# Shaping a nanobody interface against an SCP2 domain

The target is an SCP2 domain-containing protein from Actinomycetota, possibly a single domain of it: MMSVQYRVVFKKNDEAIEGPDDADVVIRIDAKNATMNPTTAFMAGKLKAEGNTRSLFEALWSGEAEKVISQLASRP

The starting binder is a nanobody of 116 residues: EVQLVESGGGLVQPGRSLTLSCAASGFTISDYVMGWYRQAPGKQRELVAAIYDDLAYYADSVKGRFTISRDNAKNSIYLQMNSLRPEDTALYYCAALDLVTQYSYWGQGTQVTVSS

Co-folded model of the target and the binder:
Amino acid sequence: MMSVQYRVVFKKNDEAIEGPDDADVVIRIDAKNATMNPTTAFMAGKLKAEGNTRSLFEALWSGEAEKVISQLASRP
Amino acid sequence: EVQLVESGGGLVQPGRSLTLSCAASGFTISDYVMGWYRQAPGKQRELVAAIYDDLAYYADSVKGRFTISRDNAKNSIYLQMNSLRPEDTALYYCAALDLVTQYSYWGQGTQVTVSS
Repeated sequence: MMSVQYRVVFKKNDEAIEGPDDADVVIRIDAKNATMNPTTAFMAGKLKAEGNTRSLFEALWSGEAEKVISQLASRP
Repeated sequence: EVQLVESGGGLVQPGRSLTLSCAASGFTISDYVMGWYRQAPGKQRELVAAIYDDLAYYADSVKGRFTISRDNAKNSIYLQMNSLRPEDTALYYCAALDLVTQYSYWGQGTQVTVSS
């Protein structure tokens, strides 16, 4: 089972994070772009990923990334 | 030299089918994320379908009607378009995404026109 860490960045040193630090892929996006479709954001260079390429596309194309990123961007 | 050449577009009636082809040269498609985009007049280019390894993506507007496929031996991808609608009318582009650089190579496009 592949694991994913998501990071939504609000400003320097201010990120909302979901997932383990040793995840197979780490996905990072600025909060201002968090409402974009994540696949579109990746293709535009606004969503960045480090790690396993297959895990990235499983997360993007399953709908998981959209759900988690939206939740993180909605922080109180 | 990297090239992507689309073919298979045309004028068809609503409800009919078309198959688009994209032949790639200068690189091996199995190392890239391959995709189909479309752009209708006055609209932004949108991702329609993509394929990486055994994973495929479809935009909601085409799910269940379009199928992307890949033939590594022919270094080509295809888009099977069923149940075509007038809103599918667009210039369809083949694209290859380099995963290291996030640079995309584009074909010149093939026109699909769906008209009653």

The site is mostly helical. Target residues F42, M43, F57 and W61 offer a hydrophobic surface, accompanied by the polar T53 and the charged R54 and E58. The binder's CDR2 covers the stretch from target T53 to W61, while its CDR3 reaches target F42 and M43. Numbering is sequential along each chain and follows no antibody scheme.

All structures and outcomes here are computed, and none has been checked by experiment. Each mutant carries one replacement and is compared with the reference, the best design so far.

## 1. L55W

Binder L55, in CDR2, lies against target R54, F57, E58 and W61. With tryptophan here, the predicted verdict is worse binding. The new ring keeps those partners, but binder V33, A50 and Y52 lose target W61. Its bulk probably displaces these neighbours, a cost that new contacts with target M43 do not repay.

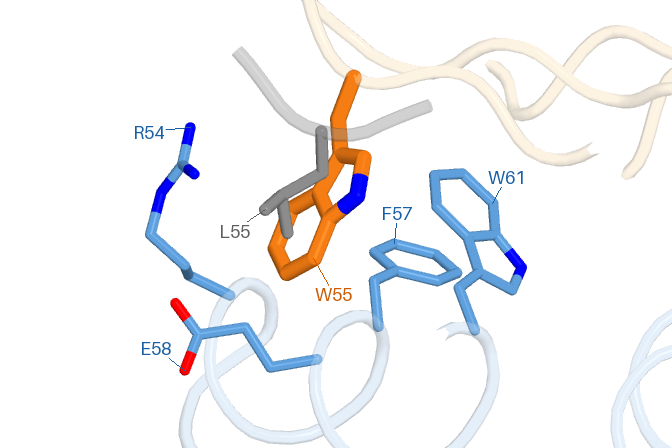
L55W beside target R54, F57, E58 and W61, with the old side chain gray, the new one orange and target residues blue. Throughout, dashed lines are the polar contacts of just the one model drawn; only those that persist from model to model count as bonds in the text.

## 2. Y52I

Binder Y52, in CDR2, rests on target T53, F57 and W61. Should the binder carry isoleucine here, its affinity is expected to fall. I52 retains only W61, and binder D53 loses its salt bridge to target R54. A short, branched side chain apparently cannot span the surface that the ring covers.

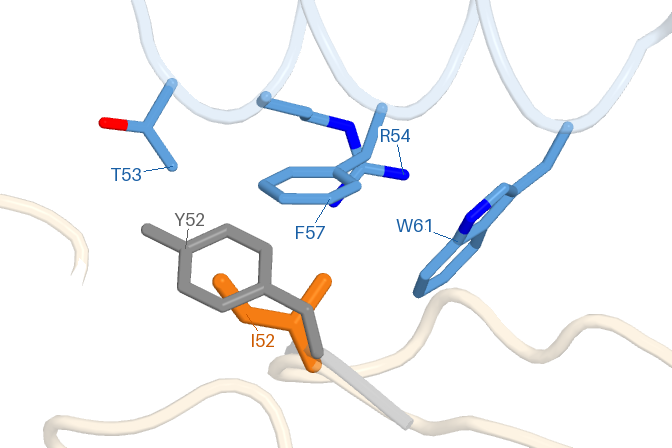
Y52I with target T53, R54, F57 and W61.

## 3. Y57W

Binder Y57, in CDR2, touches target W61. After replacement with tryptophan, modelled binding improves. W57 keeps W61 and also reaches target T39, although binder L99 loses target T53. The larger ring likely helps by covering more of the site. This mutant becomes the reference.

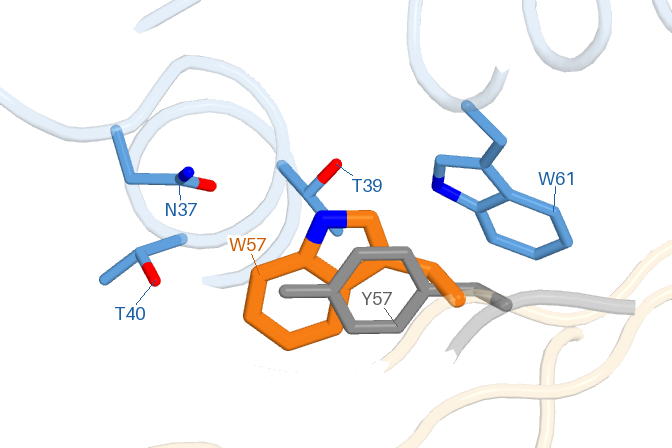
Y57W with target N37, T39, T40 and W61.

## 4. L55Q

Glutamine replaces binder L55, which sits against target R54, F57, E58 and W61. For predicted binding, the change is harmful. Q55 only grazes these residues, and binder A50 loses W61. Taken with L55W, this suggests that the position needs a nonpolar side chain of moderate size.

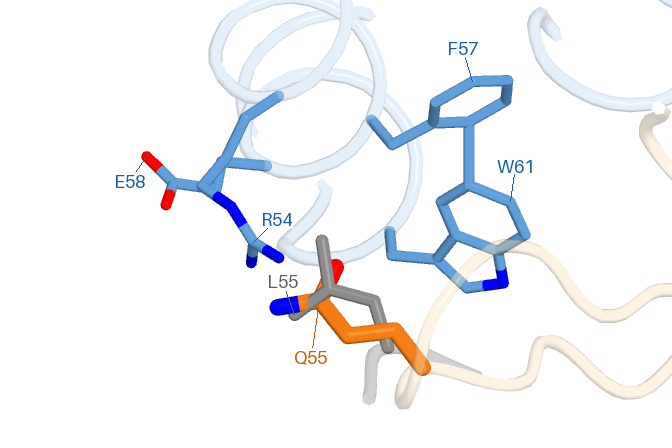
L55Q with target R54, F57, E58 and W61.

## 5. A56I

Binder A56, in CDR2, makes only glancing contact with target W61. By the model's reckoning, the isoleucine mutant is a weaker binder than the reference. I56 adds no real packing, and binder Q102 loses a hydrogen bond to target K48. The local contacts do not explain the decline.

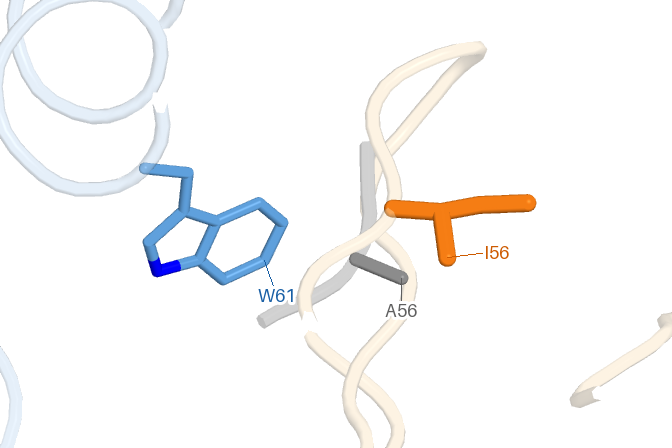
A56I beside target W61.

## 6. Y52E

Glutamate replaces binder Y52, the ring covering target T53, F57 and W61. Engineered into the reference, it greatly loosens predicted binding. The complex cannot be placed reliably, so its contacts are unknown. Trading an aromatic ring for a charge beside hydrophobic residues is a plausible cause.

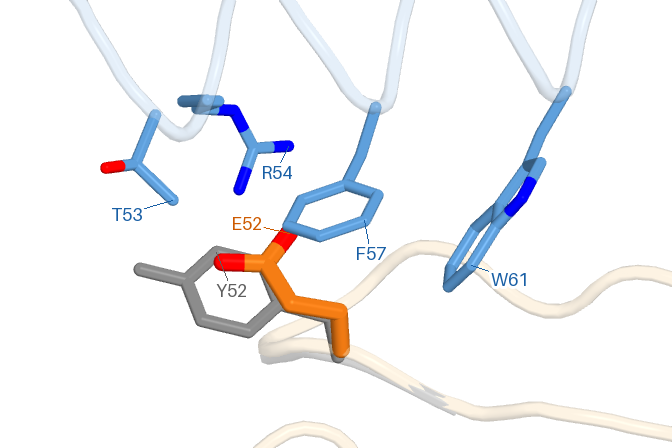
Y52E laid onto the reference's pose, with target T53, R54, F57 and W61.

## 7. V33Y

Binder V33, in CDR1, contacts target M43, F57 and W61. The computed verdict on tyrosine is much worse binding. Y33 has the same partners, but binder W57 loses target T39 and binder Q102 loses its bond to target K48. The ring may be too large, disturbing the fit elsewhere.

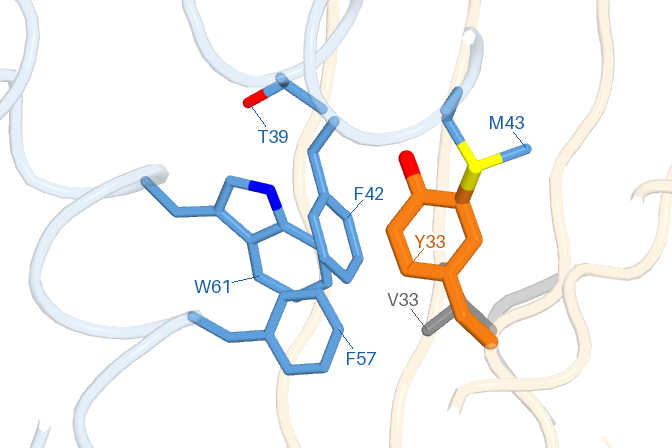
V33Y with target T39, F42, M43, F57 and W61.

## 8. W57V

Binder W57 spans target T39 and W61. Should valine take its place, affinity is predicted to drop. V57 reaches only W61, while target M43 exchanges contact with binder V33 for binder Y37. Like tyrosine, valine misses T39, supporting the idea that reach matters here.

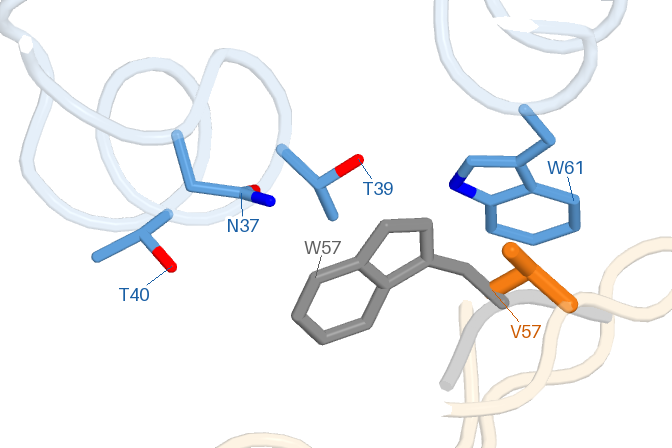
W57V with target N37, T39, T40 and W61.

## 9. A50S

Binder A50, in CDR2, nestles against target W61. After replacement with serine, modelled binding is reduced. S50 still meets W61, and binder L99 regains target T53, but binder W57 loses target T39. A hydroxyl may suit this nonpolar contact less well than a plain methyl group.

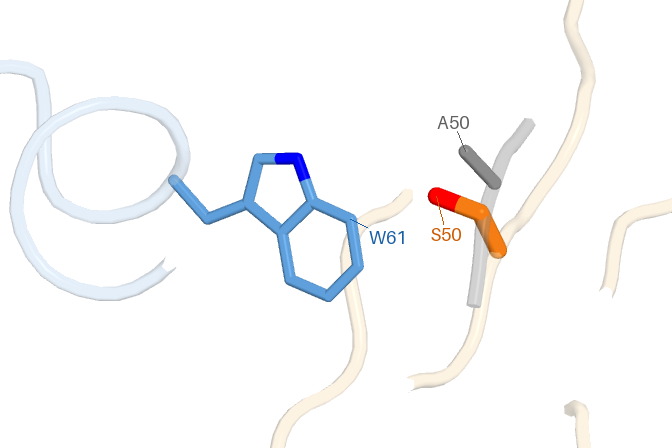
A50S beside target W61.

## 10. L99F

Binder L99, in CDR3, leans on target F42 and F57. Phenylalanine here is detrimental to predicted binding. F99 leaves these aromatic partners and touches target T53 instead. The rigid ring probably cannot settle where leucine does, even though both side chains are hydrophobic.

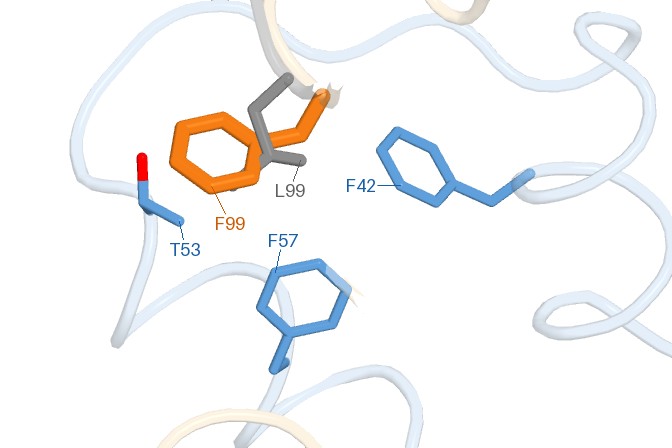
L99F with target F42, T53 and F57.

## 11. Q102E

Binder Q102, in CDR3, forms a hydrogen bond with target K48. The model rates the glutamate mutant about as good a binder as the reference. E102 makes a salt bridge with K48, but the cost of drawing charges away from water may offset the attraction. The reference keeps Q102.

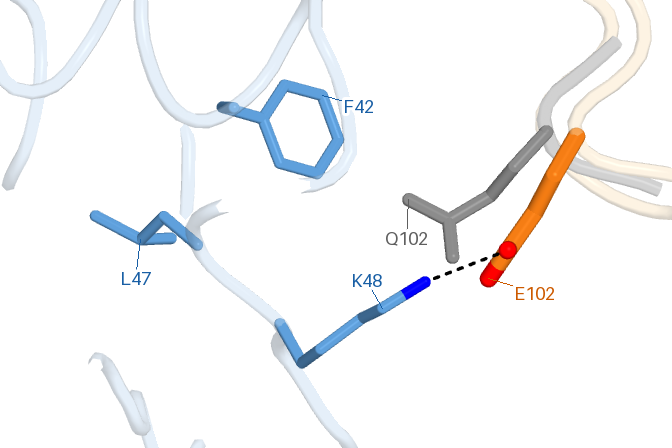
Q102E with target F42, L47 and K48.

## 12. L97K

Binder L97, in CDR3, contacts target F42 and M43. Introduced into the reference, lysine tightens predicted binding. K97 keeps these partners, presumably through its hydrocarbon stem, while binder Q102 loses its bond to target K48. The contacts offer no clear reason for the gain. This mutant, carrying Y57W and L97K, becomes the reference.

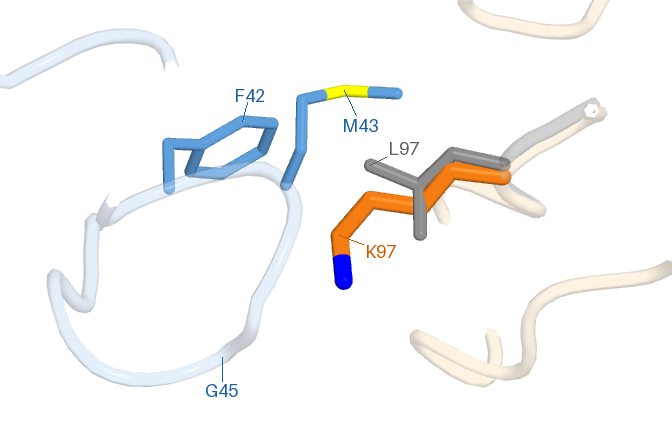
L97K with target F42, M43 and G45.

## 13. K97R

Arginine replaces binder K97, which lies along target F42 and M43. The predicted verdict is far worse binding. R97 stays against M43 and forms a hydrogen bond to the F42 backbone, but no longer packs against that residue. Since leucine and lysine both do, the broad guanidinium group may fit poorly despite conserving the charge.

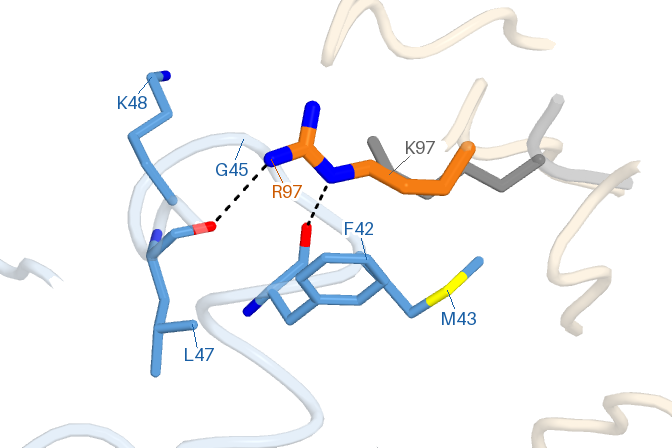
K97R with target F42, M43, G45, L47 and K48.

## 14. Y52F

Binder Y52 covers target T53, F57 and W61, and phenylalanine removes only its hydroxyl. Should the binder carry this replacement, its computed affinity falls. F52 keeps the same partners, though binder W57 loses a contact with target N37. The hydroxyl seems to matter, but the contacts do not show how.

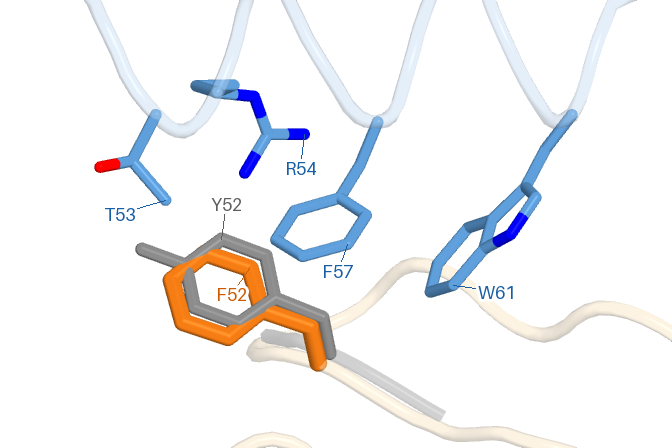
Y52F with target T53, R54, F57 and W61.

## 15. V33Y

Tyrosine again replaces binder V33, which in the present reference touches target M43 and F57. Modelled binding after the change is sharply reduced. Y33 adds target T39 and W61, yet binder W57 again loses T39. Crowding is the likely cause in both backgrounds: touching more residues need not mean fitting better.

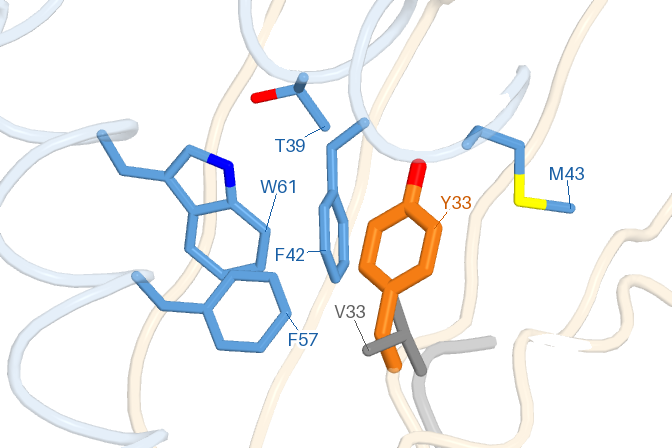
V33Y with target T39, F42, M43, F57 and W61.

## 16. V100P

Binder V100, in CDR3, has no lasting contact with the target. For predicted binding, proline here is harmful. P100 does not engage the target either, so contacts cannot account for the result. Proline may restrict the backbone of the loop that presents binder K97 and L99.

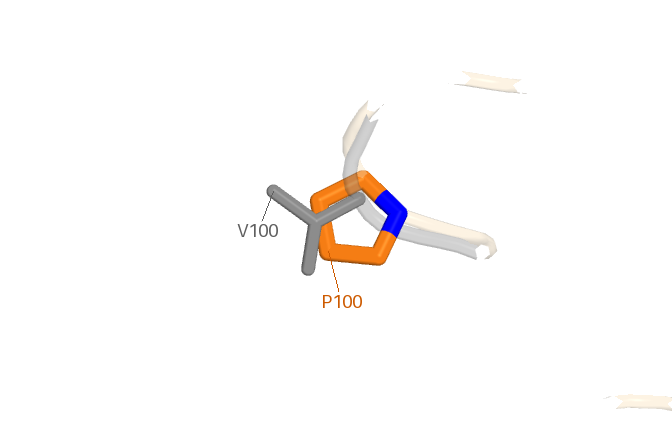
V100P, with no target residue near enough to draw.

## 17. Y52H

Histidine replaces binder Y52 over target T53, F57 and W61. By the model's estimate, this mutant binds far more weakly than the reference. H52 holds only F57. Its smaller, more polar ring appears unable to cover this largely hydrophobic patch.

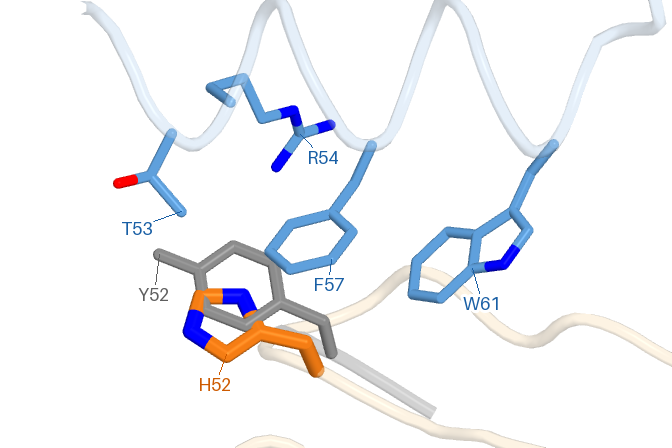
Y52H with target T53, R54, F57 and W61.

## 18. D54Q

Binder D54, in CDR2, forms a salt bridge with target R54. Built into the reference, glutamine loosens predicted binding. Q54 finds no stable partner, binder L55 loses R54, and binder Y52 loses target W61. New backbone hydrogen bonds from binder L55 and A56 to W61 do not compensate, suggesting that the charge pair helps position CDR2.

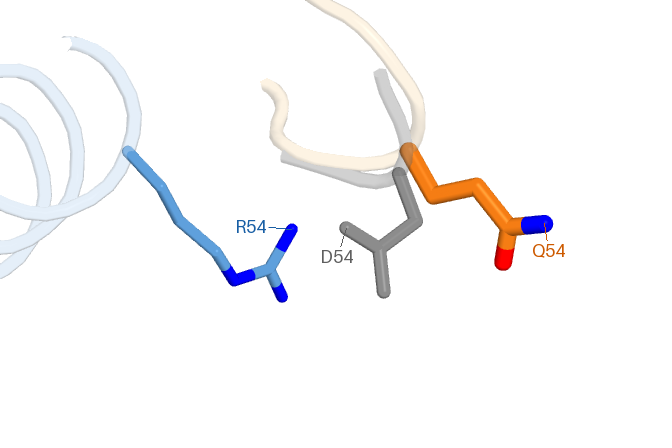
D54Q beside target R54.

## 19. S104L

Binder S104, in CDR3, just brushes target M43. The computed verdict on leucine is improved binding. L104 packs against M43, and binder K97 gains hydrogen bonds to the backbone of target F42 and M43. Leucine probably gives methionine a better nonpolar partner and may also help seat the lysine. This mutant becomes the reference.

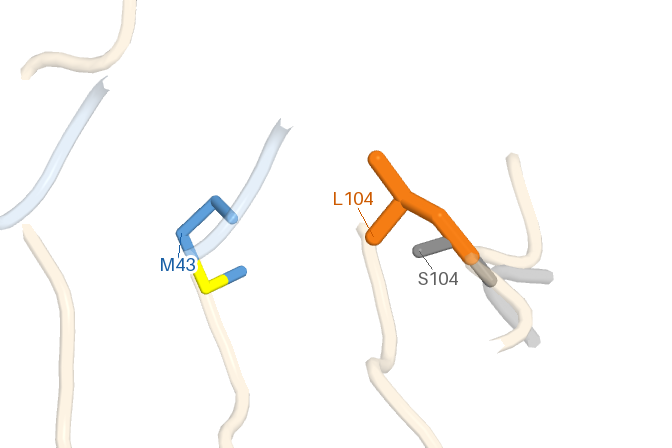
S104L beside target M43.

## The resulting design

The best design of the series combines Y57W, L97K and S104L. It ranks far above the start in predicted binding, and its interface is modelled with confidence.

Its sequence is: EVQLVESGGGLVQPGRSLTLSCAASGFTISDYVMGWYRQAPGKQRELVAAIYDDLAWYADSVKGRFTISRDNAKNSIYLQMNSLRPEDTALYYCAAKDLVTQYLYWGQGTQVTVSS

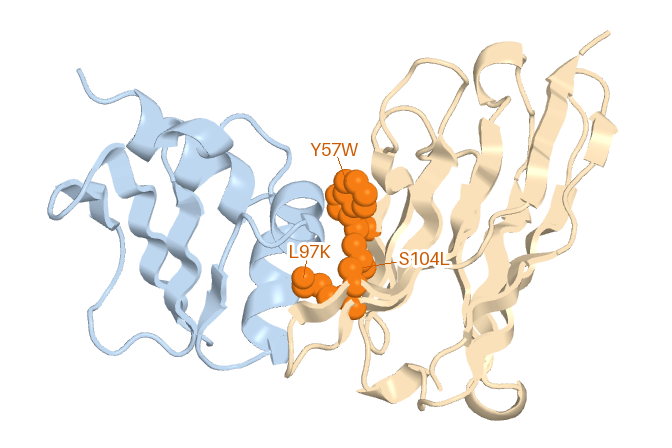
The final complex, with the target pale blue, the binder pale orange and side chains that differ from the start as orange spheres.

## What the target wants from a binder

Around target F57 and W61, the predictions favor closely fitted, largely nonpolar side chains. The binder does best with compact V33 and A50, tyrosine at 52, leucines at 55 and 99, and a tryptophan at 57 that extends to target N37 and T39. Beside this patch, acidic binder D53 and D54 pair with target R54.

Around target F42 and M43, the predictions favor binder K97, which combines packing with hydrogen bonds to the target backbone, and a hydrophobic L104. Binder framework residues Y37 and L47 add contacts with target M43 and T39, respectively, though neither is varied here. Binder position 102 accepts glutamine or glutamate about equally in the background tested.

On the binder, the predictions argue against bulky rings at 33, 55 and 99, polar replacements at 50 and 55, and smaller side chains at 57. They also disfavor glutamine at 54, isoleucine at 56, arginine at 97, proline at 100 and every tested alternative to Y52.